# Side-chain changes in a nanobody against a phage integrase

The target is a phage integrase from Alphaproteobacteria, possibly a single domain of it.

Target sequence: MPVSAPMPKPRMVKKTTKAPKAQPLMLSGALKRFVLDNPHASADTKKATQRAVDLFLQAFGDAPVSIIGGEKAGAFRDLLFSLPASLGKRKSSLTLEEEAQRAREEGLPTLSGKSVKNHMMRLSALWNQLHQREQITRNPWTGWNFENGQKTVRRSWTTKELALLASAS

Starting nanobody, numbered sequentially rather than by an antibody scheme: EVQLLESGGGEVQPGGSLRLSCAASGFTLSNYNMSWYRQAPGKQREWVSVIAYNDHTAYAESVKGRFTISRDNAKNTLYLQMSSLRAEDTAVYYCAKQEILRSDSSLYWGQGTLVTVKP

Structure prediction before any mutation:
């Protein structure tokens, strides 16, 4: 039986005018979009995502999601390892750096590698949804090691030192 | 009470430079995340740059390599050094302070300073 499949139609390249560039999506706005995109997510998931975003905003301020890259993700990871495990259980007017300083000076327990990983995973999940909506081109929250956070002798790099190292890339 | 006073705006030719200042009072500027925003005529206010309390910086792609955010802790003053200015940089520029309260943090705004890049 002869092959009678029609030739594929030529692909029409639609010419589109470039739309005016929309305002960049700020991280503070991305959380609101996450809630809208996940109406069936558990209350615990929404709270954990909000907490991770709020910690980042406290550490670095608001910025477009498109420019939050590996240097900031690494600096955030290392800041998280320095924070007291009790962070957020009472009202505090301290900056995150001051909370980290207090934990070091008072010998308070700090966040475990699992807790740090959970915050980073919440941000990674948010970025996966941003990627699906084409708001970002890569996810900076993947590929991090969480095993060395329990070492407290001689102190890990300060947040300022880590920010300097991250900005050098 | 928190006050932010922007200055240093003006008219400049394309390719020119300006330095904007934001004098802060009512708080220690270096303890907070500080930002520059701008609003061009007929457009929404847009983020330009941030300097975190730990000196980490970030810039909008449209200004990266041309603008530098900095602060002088002794003068309690935030700066934006702008160079290679273009017509599209014409806007009112605002300094902003991030409120440190958890979730629902809002920004405190200055009154702005006008930058006009004449073609």
């Amino acid at each position: 039986m002869p092959v009678s499949a029609p030739m594929p139609k030529p692909r029409m390249v639609k010419k589109t005018t470039k739309a005016p560039k929309a305002q960049p999506l700020m991280l503070s706005g991305a959380l609101k979009r996450f809630v809208l995109d996940n109406p069936h997510a558990s209350a615990d998931t929404k709270k954990a995502t909000q907490r991770a975003v709020d910690l980042f905003l406290q550490a670095f301020g608001d910025a477009p999601v498109s420019i939050i890259g590996g240097e900031k993700a690494g600096a955030f990871r290392d800041l998280l390892f320095s924070l007291p495990a009790s962070l957020g259980k009472r009202k505090s007017s301290l900056t995150l750096e001051e909370e980290a300083q207090r934990a070091r000076e008072e010998g308070l327990p700090t966040l475990s590698g699992k807790s740090v990983k959970n915050h980073m995973m919440r941000l990674s999940a948010l970025w996966n949804q941003l990627h699906q909506r084409e708001q970002i081109t890569r996810n900076p929250w993947t590929g991090w090691n969480f095993e060395n956070g329990q070492k407290t002798v001689r102190r890990s790099w300060t947040t300022k030192e880590l920010a300097l190292l991250a900005s050098a890339s | 009470e928190v006050q932010l006073l922007e200055s240093g705006g003006g008219e400049v030719q394309p390719g020119g430079s300006l330095r904007l200042s934001c004098a802060a009072s009512g708080f220690t500027l270096s303890n907070y995340n500080m930002s520059w925003y701008r609003q061009a005529p007929g457009k929404q206010r847009e983020w330009v740059s941030v300097i975190a309390y730990n000196d980490h910086t970030a810039y909008a792609e449209s200004v990266k390599g041309r603008f530098t955010i900095s602060r002088d802790n002794a003068k309690n003053t935030l700066y934006l050094q702008m160079s290679s200015l273009r017509a599209e940089d014409t806007a009112v520029y605002y300094c902003a302070k991030q409120e440190i309260l958890r979730s629902d943090s809002s920004l405190y705004w200055g009154q702005g300073t006008l930058v006009t890049v004449k073609p």

All structures and effects on binding here are computed predictions, with nothing measured at the bench.

## 1. N54D and Y59I

Changing the binder's CDR2 with N54D and Y59I sharply reduces predicted binding. Binder N54 only grazes target A59 and F60, as binder Y59 does target I67, yet the variant has no reliable placement. Such light contacts do not explain the loss, and neither change can be blamed alone. The starting design remains the incumbent, the best design so far and the basis for the next step.

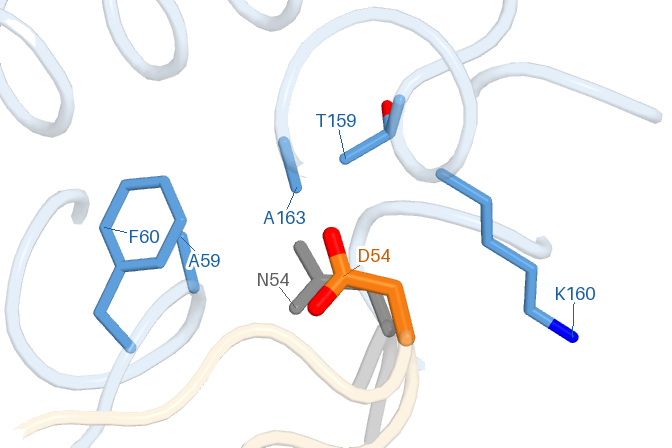
N54D overlaid on the incumbent's pose near target A59 and F60, with the old side chain gray, the new one orange and target residues blue. The close-ups each come from a single predicted structure, whose polar contacts are dashed; the text counts only contacts that most of the models share.

## 2. Y53W

Y53W, also in CDR2, is predicted to destabilize the complex severely. The tyrosine rests against target A59 and E97 and hydrogen-bonds to the E97 backbone, whereas tryptophan yields no dependable structure. The larger ring may not fit, and it lacks the hydroxyl.

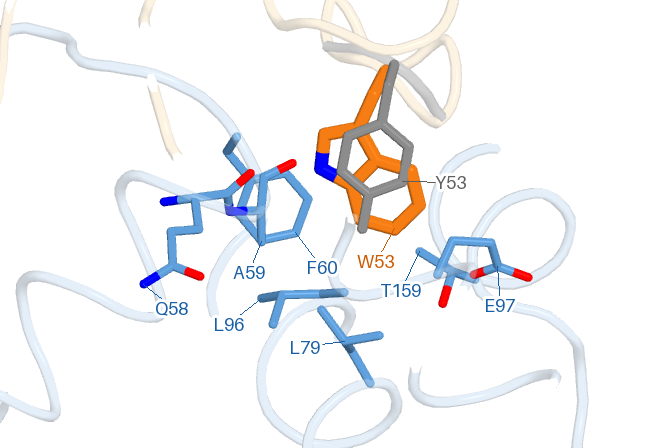
Y53W overlaid on the incumbent's pose near target A59, F60, L79 and E97.

## 3. Q98M

With Q98M in CDR3, predicted binding is greatly reduced. Glutamine hydrogen-bonds to the backbone of target L57. Methionine has similar reach but cannot donate that bond, which may be why this variant's position is uncertain.

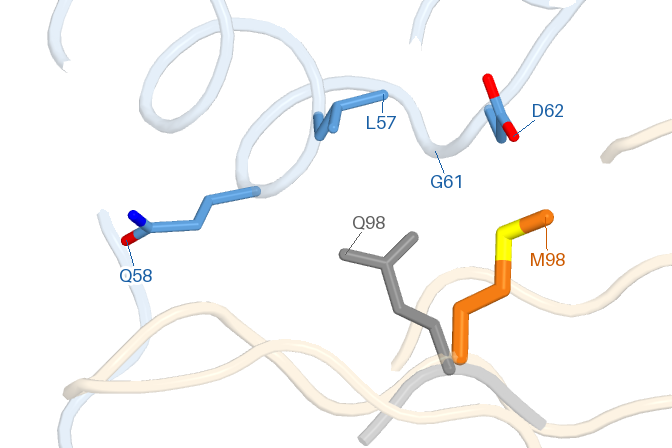
Q98M overlaid on the incumbent's pose beside target L57, Q58, G61 and D62.

## 4. H56R

The CDR2 change H56R strongly reduces predicted binding. Histidine lies against target F60, and with arginine no clear binding mode emerges. A long, flexible cation may be a poor substitute for a compact ring next to this aromatic residue.

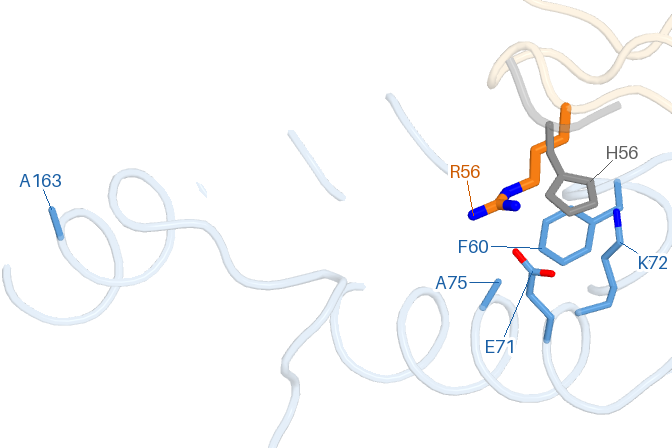
H56R with target F60, E71, K72 and A75.

## 5. H56E

H56E, the opposite charge at the same site, is predicted to destabilize the complex greatly. Again the ring that meets target F60 is gone and the binder cannot be placed reliably. Since both charges fare badly, histidine's shape is probably what matters.

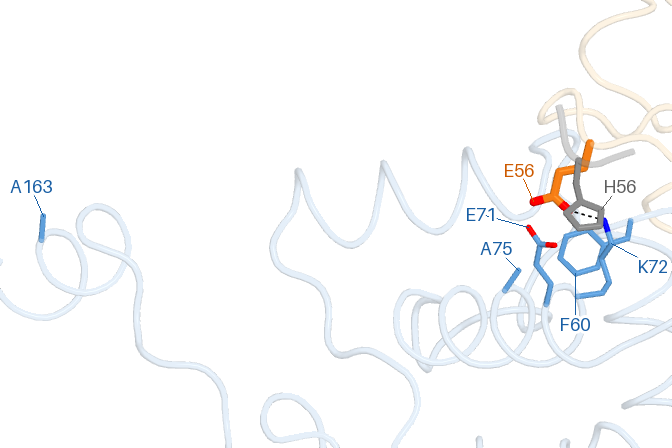
H56E with target F60, E71, K72 and A75.

## 6. Q98N

Shortening the CDR3 glutamine with Q98N leaves predicted binding much reduced, and no trustworthy complex results. Asparagine keeps the amide but may fall short of the target L57 backbone. Together with step 3, this suggests that both length and polarity count.

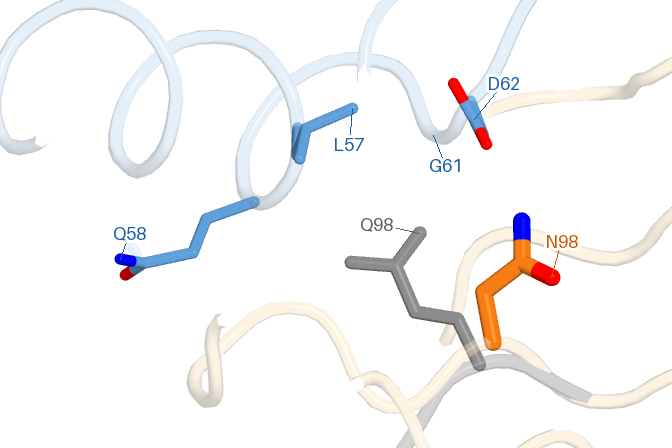
Q98N overlaid on the incumbent's pose beside target L57, Q58, G61 and D62.

## 7. N54R

N54R in CDR2 greatly improves predicted binding, and this variant becomes the incumbent. Where asparagine brushed target A59 and F60, arginine forms a salt bridge with target E97, although it also approaches the positive target R104.

The binder shifts. Its Y53 gives up the hydrogen bond to the target E97 backbone but gains packing against target F60 and L79, while binder I100 meets target T95. The benefit may come from this reseating as much as from the charge pair.

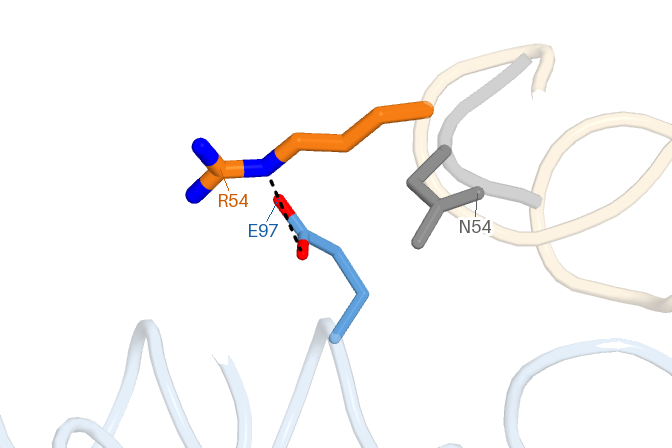
N54R and target E97, with the previous binder overlaid on the new pose.

## 8. S105V

S105V in CDR3 is predicted to stabilize the complex and is carried forward. Serine contacts target D62; valine keeps that contact and adds target L57, a plausible hydrophobic match.

As the pose adjusts, binder Q98 moves its hydrogen bond from the backbone of target L57 to that of D62. Binder I100 also reaches target L57, and the binder R102 backbone bonds to target Q50. Binder N31 loses its bond to target E98, and binder N33 its contact with target F60.

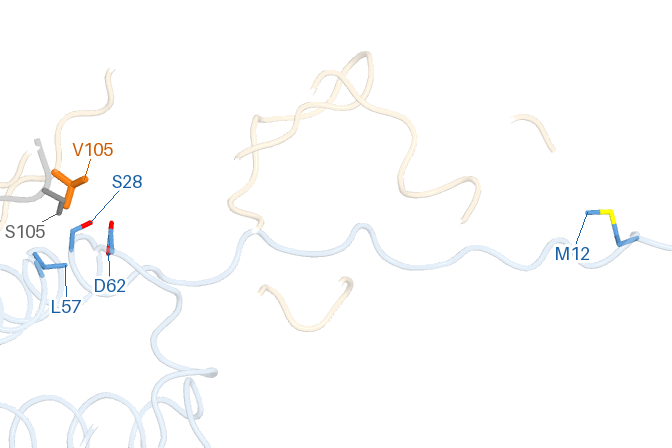
S105V with target S28, L57 and D62.

## 9. N33P and T57A

Predicted binding is improved by N33P in CDR1 together with T57A in CDR2, and both join the incumbent. Proline stays against target G61 but forfeits asparagine's hydrogen bonds to the backbone of target L57 and Q58. Alanine preserves threonine's bond to target K72, which uses the binder's main chain.

Elsewhere, binder H56 gains contact with target A75 and the binder R102 backbone bonds to target D54, while binder S103 loses its bonds to the backbone of target Q50 and D54. Neither change can be credited separately.

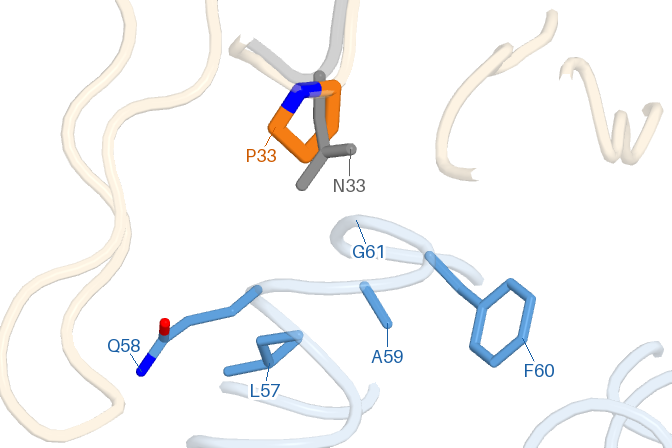
N33P beside target L57, Q58, F60 and G61.

## 10. A58R and I100H

Combining A58R in CDR2 with I100H in CDR3 is predicted to destabilize the complex severely. Alanine skims target I67 and K72, and isoleucine nestles against target L57 and Q58; the variant has no convincing placement. Arginine might repel target K72, or histidine might spoil the nonpolar packing, but this step cannot separate the two.

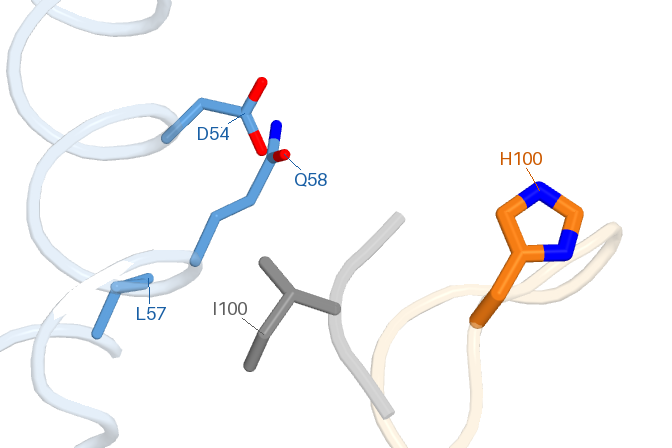
I100H overlaid on the incumbent's pose near target D54, L57 and Q58.

## 11. P33D and R54I

With P33D in CDR1 and R54I in CDR2, predicted binding is sharply reduced and the docking becomes uncertain. In the incumbent, proline sits against target G61, while arginine lies near target R104 and no longer shows its salt bridge. Removing that like-charge pairing does not rescue the variant. Burying aspartate against the target loop could be costly, though either change may be responsible.

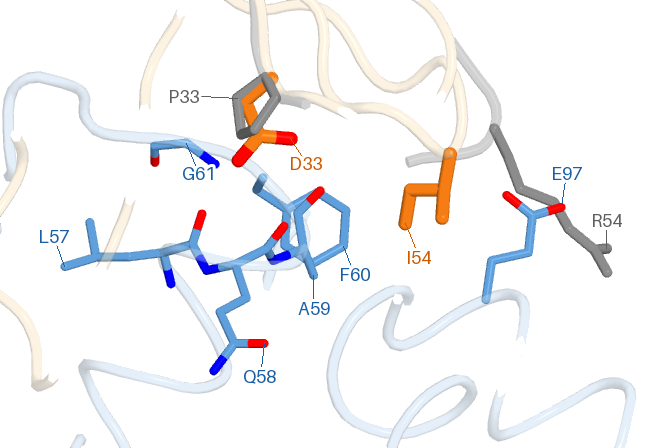
P33D and R54I overlaid on the incumbent's pose near target F60, G61 and E97.

## 12. R102Y

R102Y in CDR3 leaves predicted binding essentially unchanged, so the incumbent keeps arginine. Its backbone hydrogen-bonds to target Q50 and D54, and with tyrosine the Q50 bond persists. Working through the main chain probably makes this position less sensitive to its side chain.

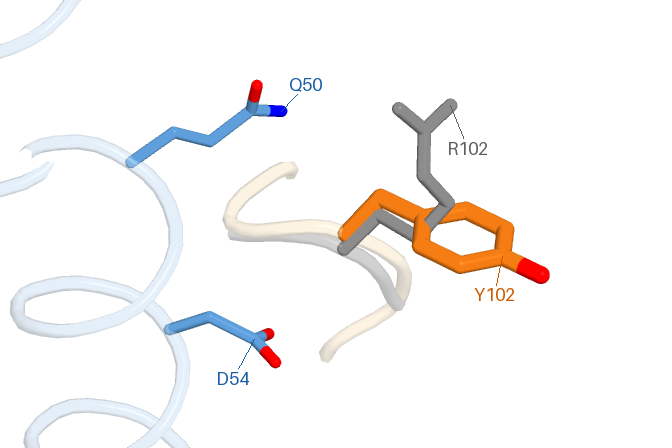
R102Y with target Q50 and D54.

## 13. P33Y

On its own, P33Y in CDR1 greatly reduces predicted binding. Proline fits against target G61, whereas tyrosine gives no credible arrangement. Glycine lets a partner approach closely, so there may be no room for a large ring.

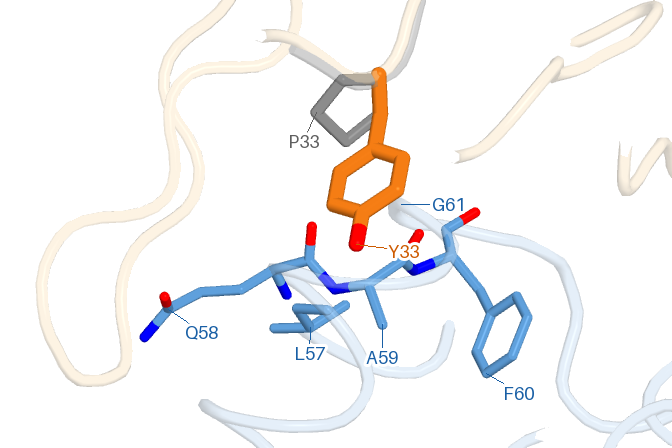
P33Y overlaid on the incumbent's pose near target Q58, F60 and G61.

## 14. V105N

The CDR3 change V105N is predicted to destabilize the complex. Asparagine retains valine's contact with target L57 but not with D62, and the binder moves. Binder Q98 leaves target D62 for L57, and the binder A57 backbone releases target K72. New contacts, including binder N31 with target E98, apparently do not compensate. As in step 8, a nonpolar side chain seems better suited here.

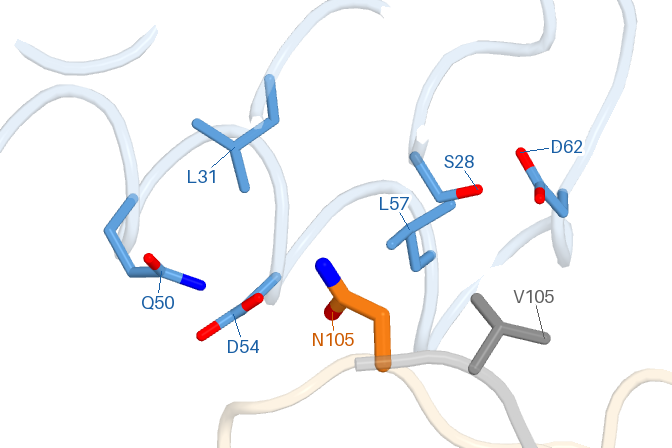
V105N with target L31, D54, L57 and D62.

## 15. I100N

Predicted binding is heavily reduced by I100N in CDR3. Isoleucine presses against target L57 and Q58, but asparagine finds no lasting contact. The pose shifts, and the losses extend as far as binder H56 against target A75. This isolated change suggests that nonpolar packing at binder position 100 supports the wider interface.

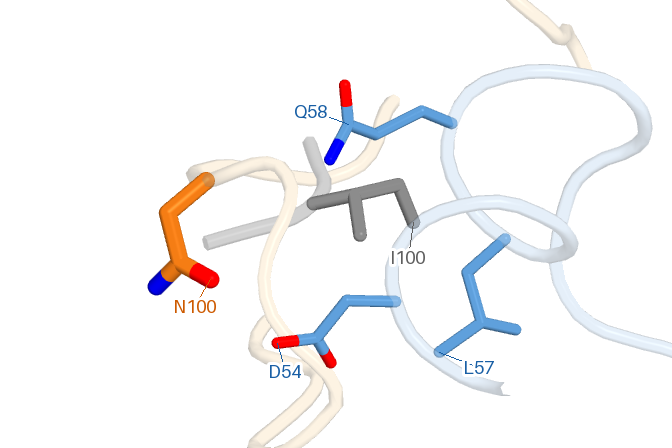
I100N with target D54, L57 and Q58.

## 16. A58K and R102Y

Pairing A58K in CDR2 with R102Y in CDR3 is predicted to destabilize the complex strongly. Lysine packs against target I67 and K72, which alanine only skims, while tyrosine lacks arginine's backbone bonds to target Q50 and D54. In the shifted pose, binder A57 loses target K72 and binder S103 loses target D54.

Because R102Y alone is neutral, suspicion falls on lysine or on the combination. Added bulk and positive charge beside target K72 would also fit step 10.

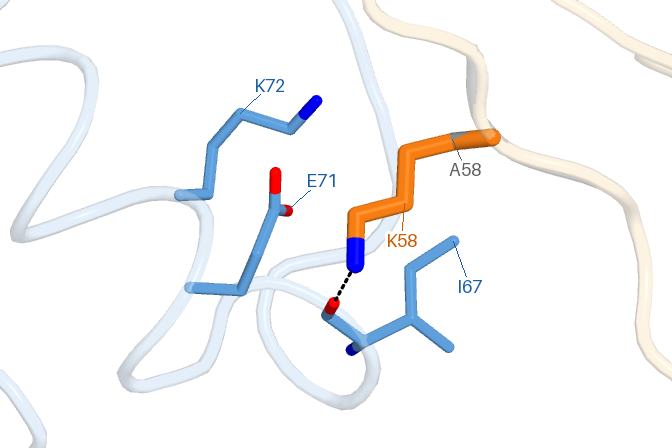
A58K near target I67, E71 and K72, with the incumbent overlaid on the new pose.

## 17. A58S

After A58S in CDR2, predicted binding is about unchanged, and alanine stays. Serine turns a glancing contact with target K72 into a hydrogen bond. That bond may merely repay the cost of taking both polar groups away from water.

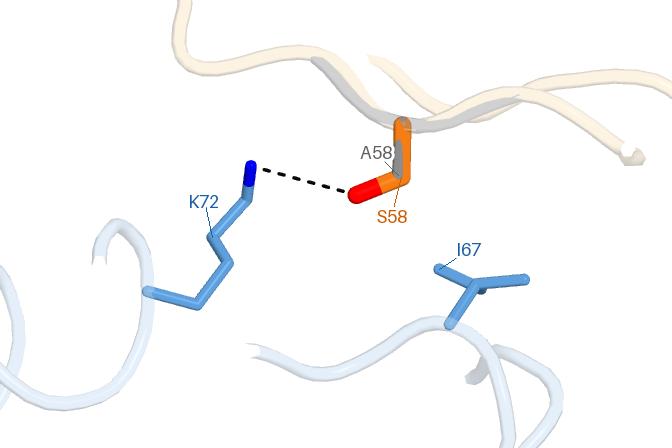
A58S near target I67 and K72, with the incumbent overlaid on the new pose.

## 18. Q98F

Q98F in CDR3 reduces predicted binding. Phenylalanine keeps the packing against target G61 and D62 and adds L57, but cannot hydrogen-bond to the D62 backbone. The binder shifts, losing main-chain bonds from its R102 to target Q50 and D54 and from its S103 to target D54. Extra packing seems not to replace glutamine's well-placed amide.

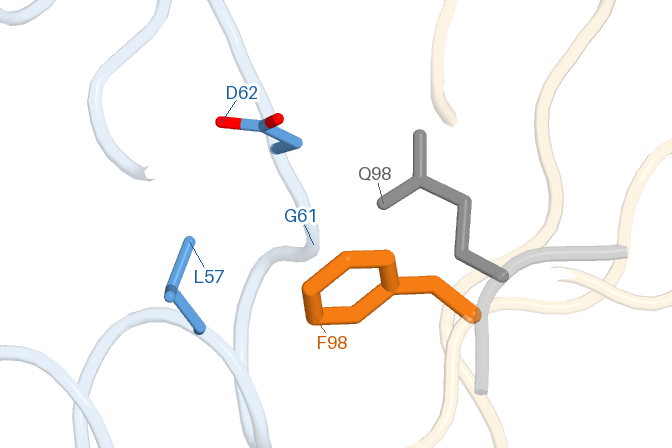
Q98F with target L57, G61 and D62.

## What this target wants from a binder

The best design in the series comes from step 9 and carries N33P, N54R, T57A and S105V. Its predicted binding is greatly improved over the start, and its interface is modelled with confidence.

Final sequence: EVQLLESGGGEVQPGGSLRLSCAASGFTLSNYPMSWYRQAPGKQREWVSVIAYRDHAAYAESVKGRFTISRDNAKNTLYLQMSSLRAEDTAVYYCAKQEILRSDVSLYWGQGTLVTVKP

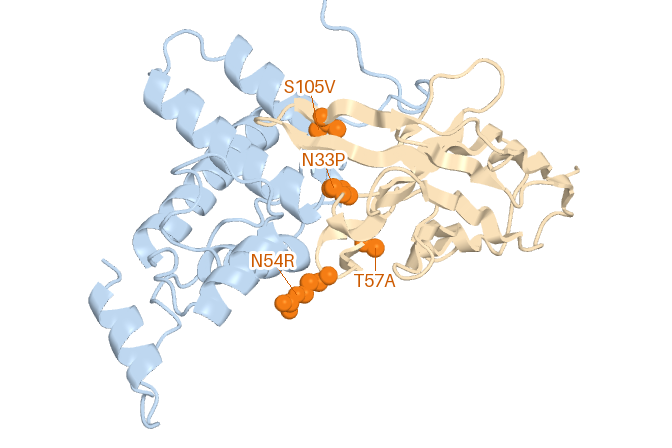
The whole final complex, with the target pale blue, the binder pale orange and side chains that differ from the start as orange spheres.

The predictions favor a binder that closely covers the target stretch from L57 to D62. In CDR2, they favor the rings of Y53 and H56 against target F60, and arginine at binder position 54, although its salt bridge does not persist. In CDR3, they favor nonpolar I100 and V105 against target L57, with Q98 reaching the target backbone. Binder position 33 appears to suit a compact, uncharged residue against target G61, and binder position 58 a small one, alanine or serine.

Binder R102 and S103 hydrogen-bond to target Q50 and D54, and R102 tolerates tyrosine as a lone change. The binder's framework W47 covers target M26, A63, P64 and I67, but is never varied.

On the binder, the predictions argue against larger rings at 33 and 53, charged replacements at 56, small polar residues at 100 and 105, and losing glutamine's reach or amide at 98. Long cations at 58 also look unfavorable, though that evidence comes only from paired changes.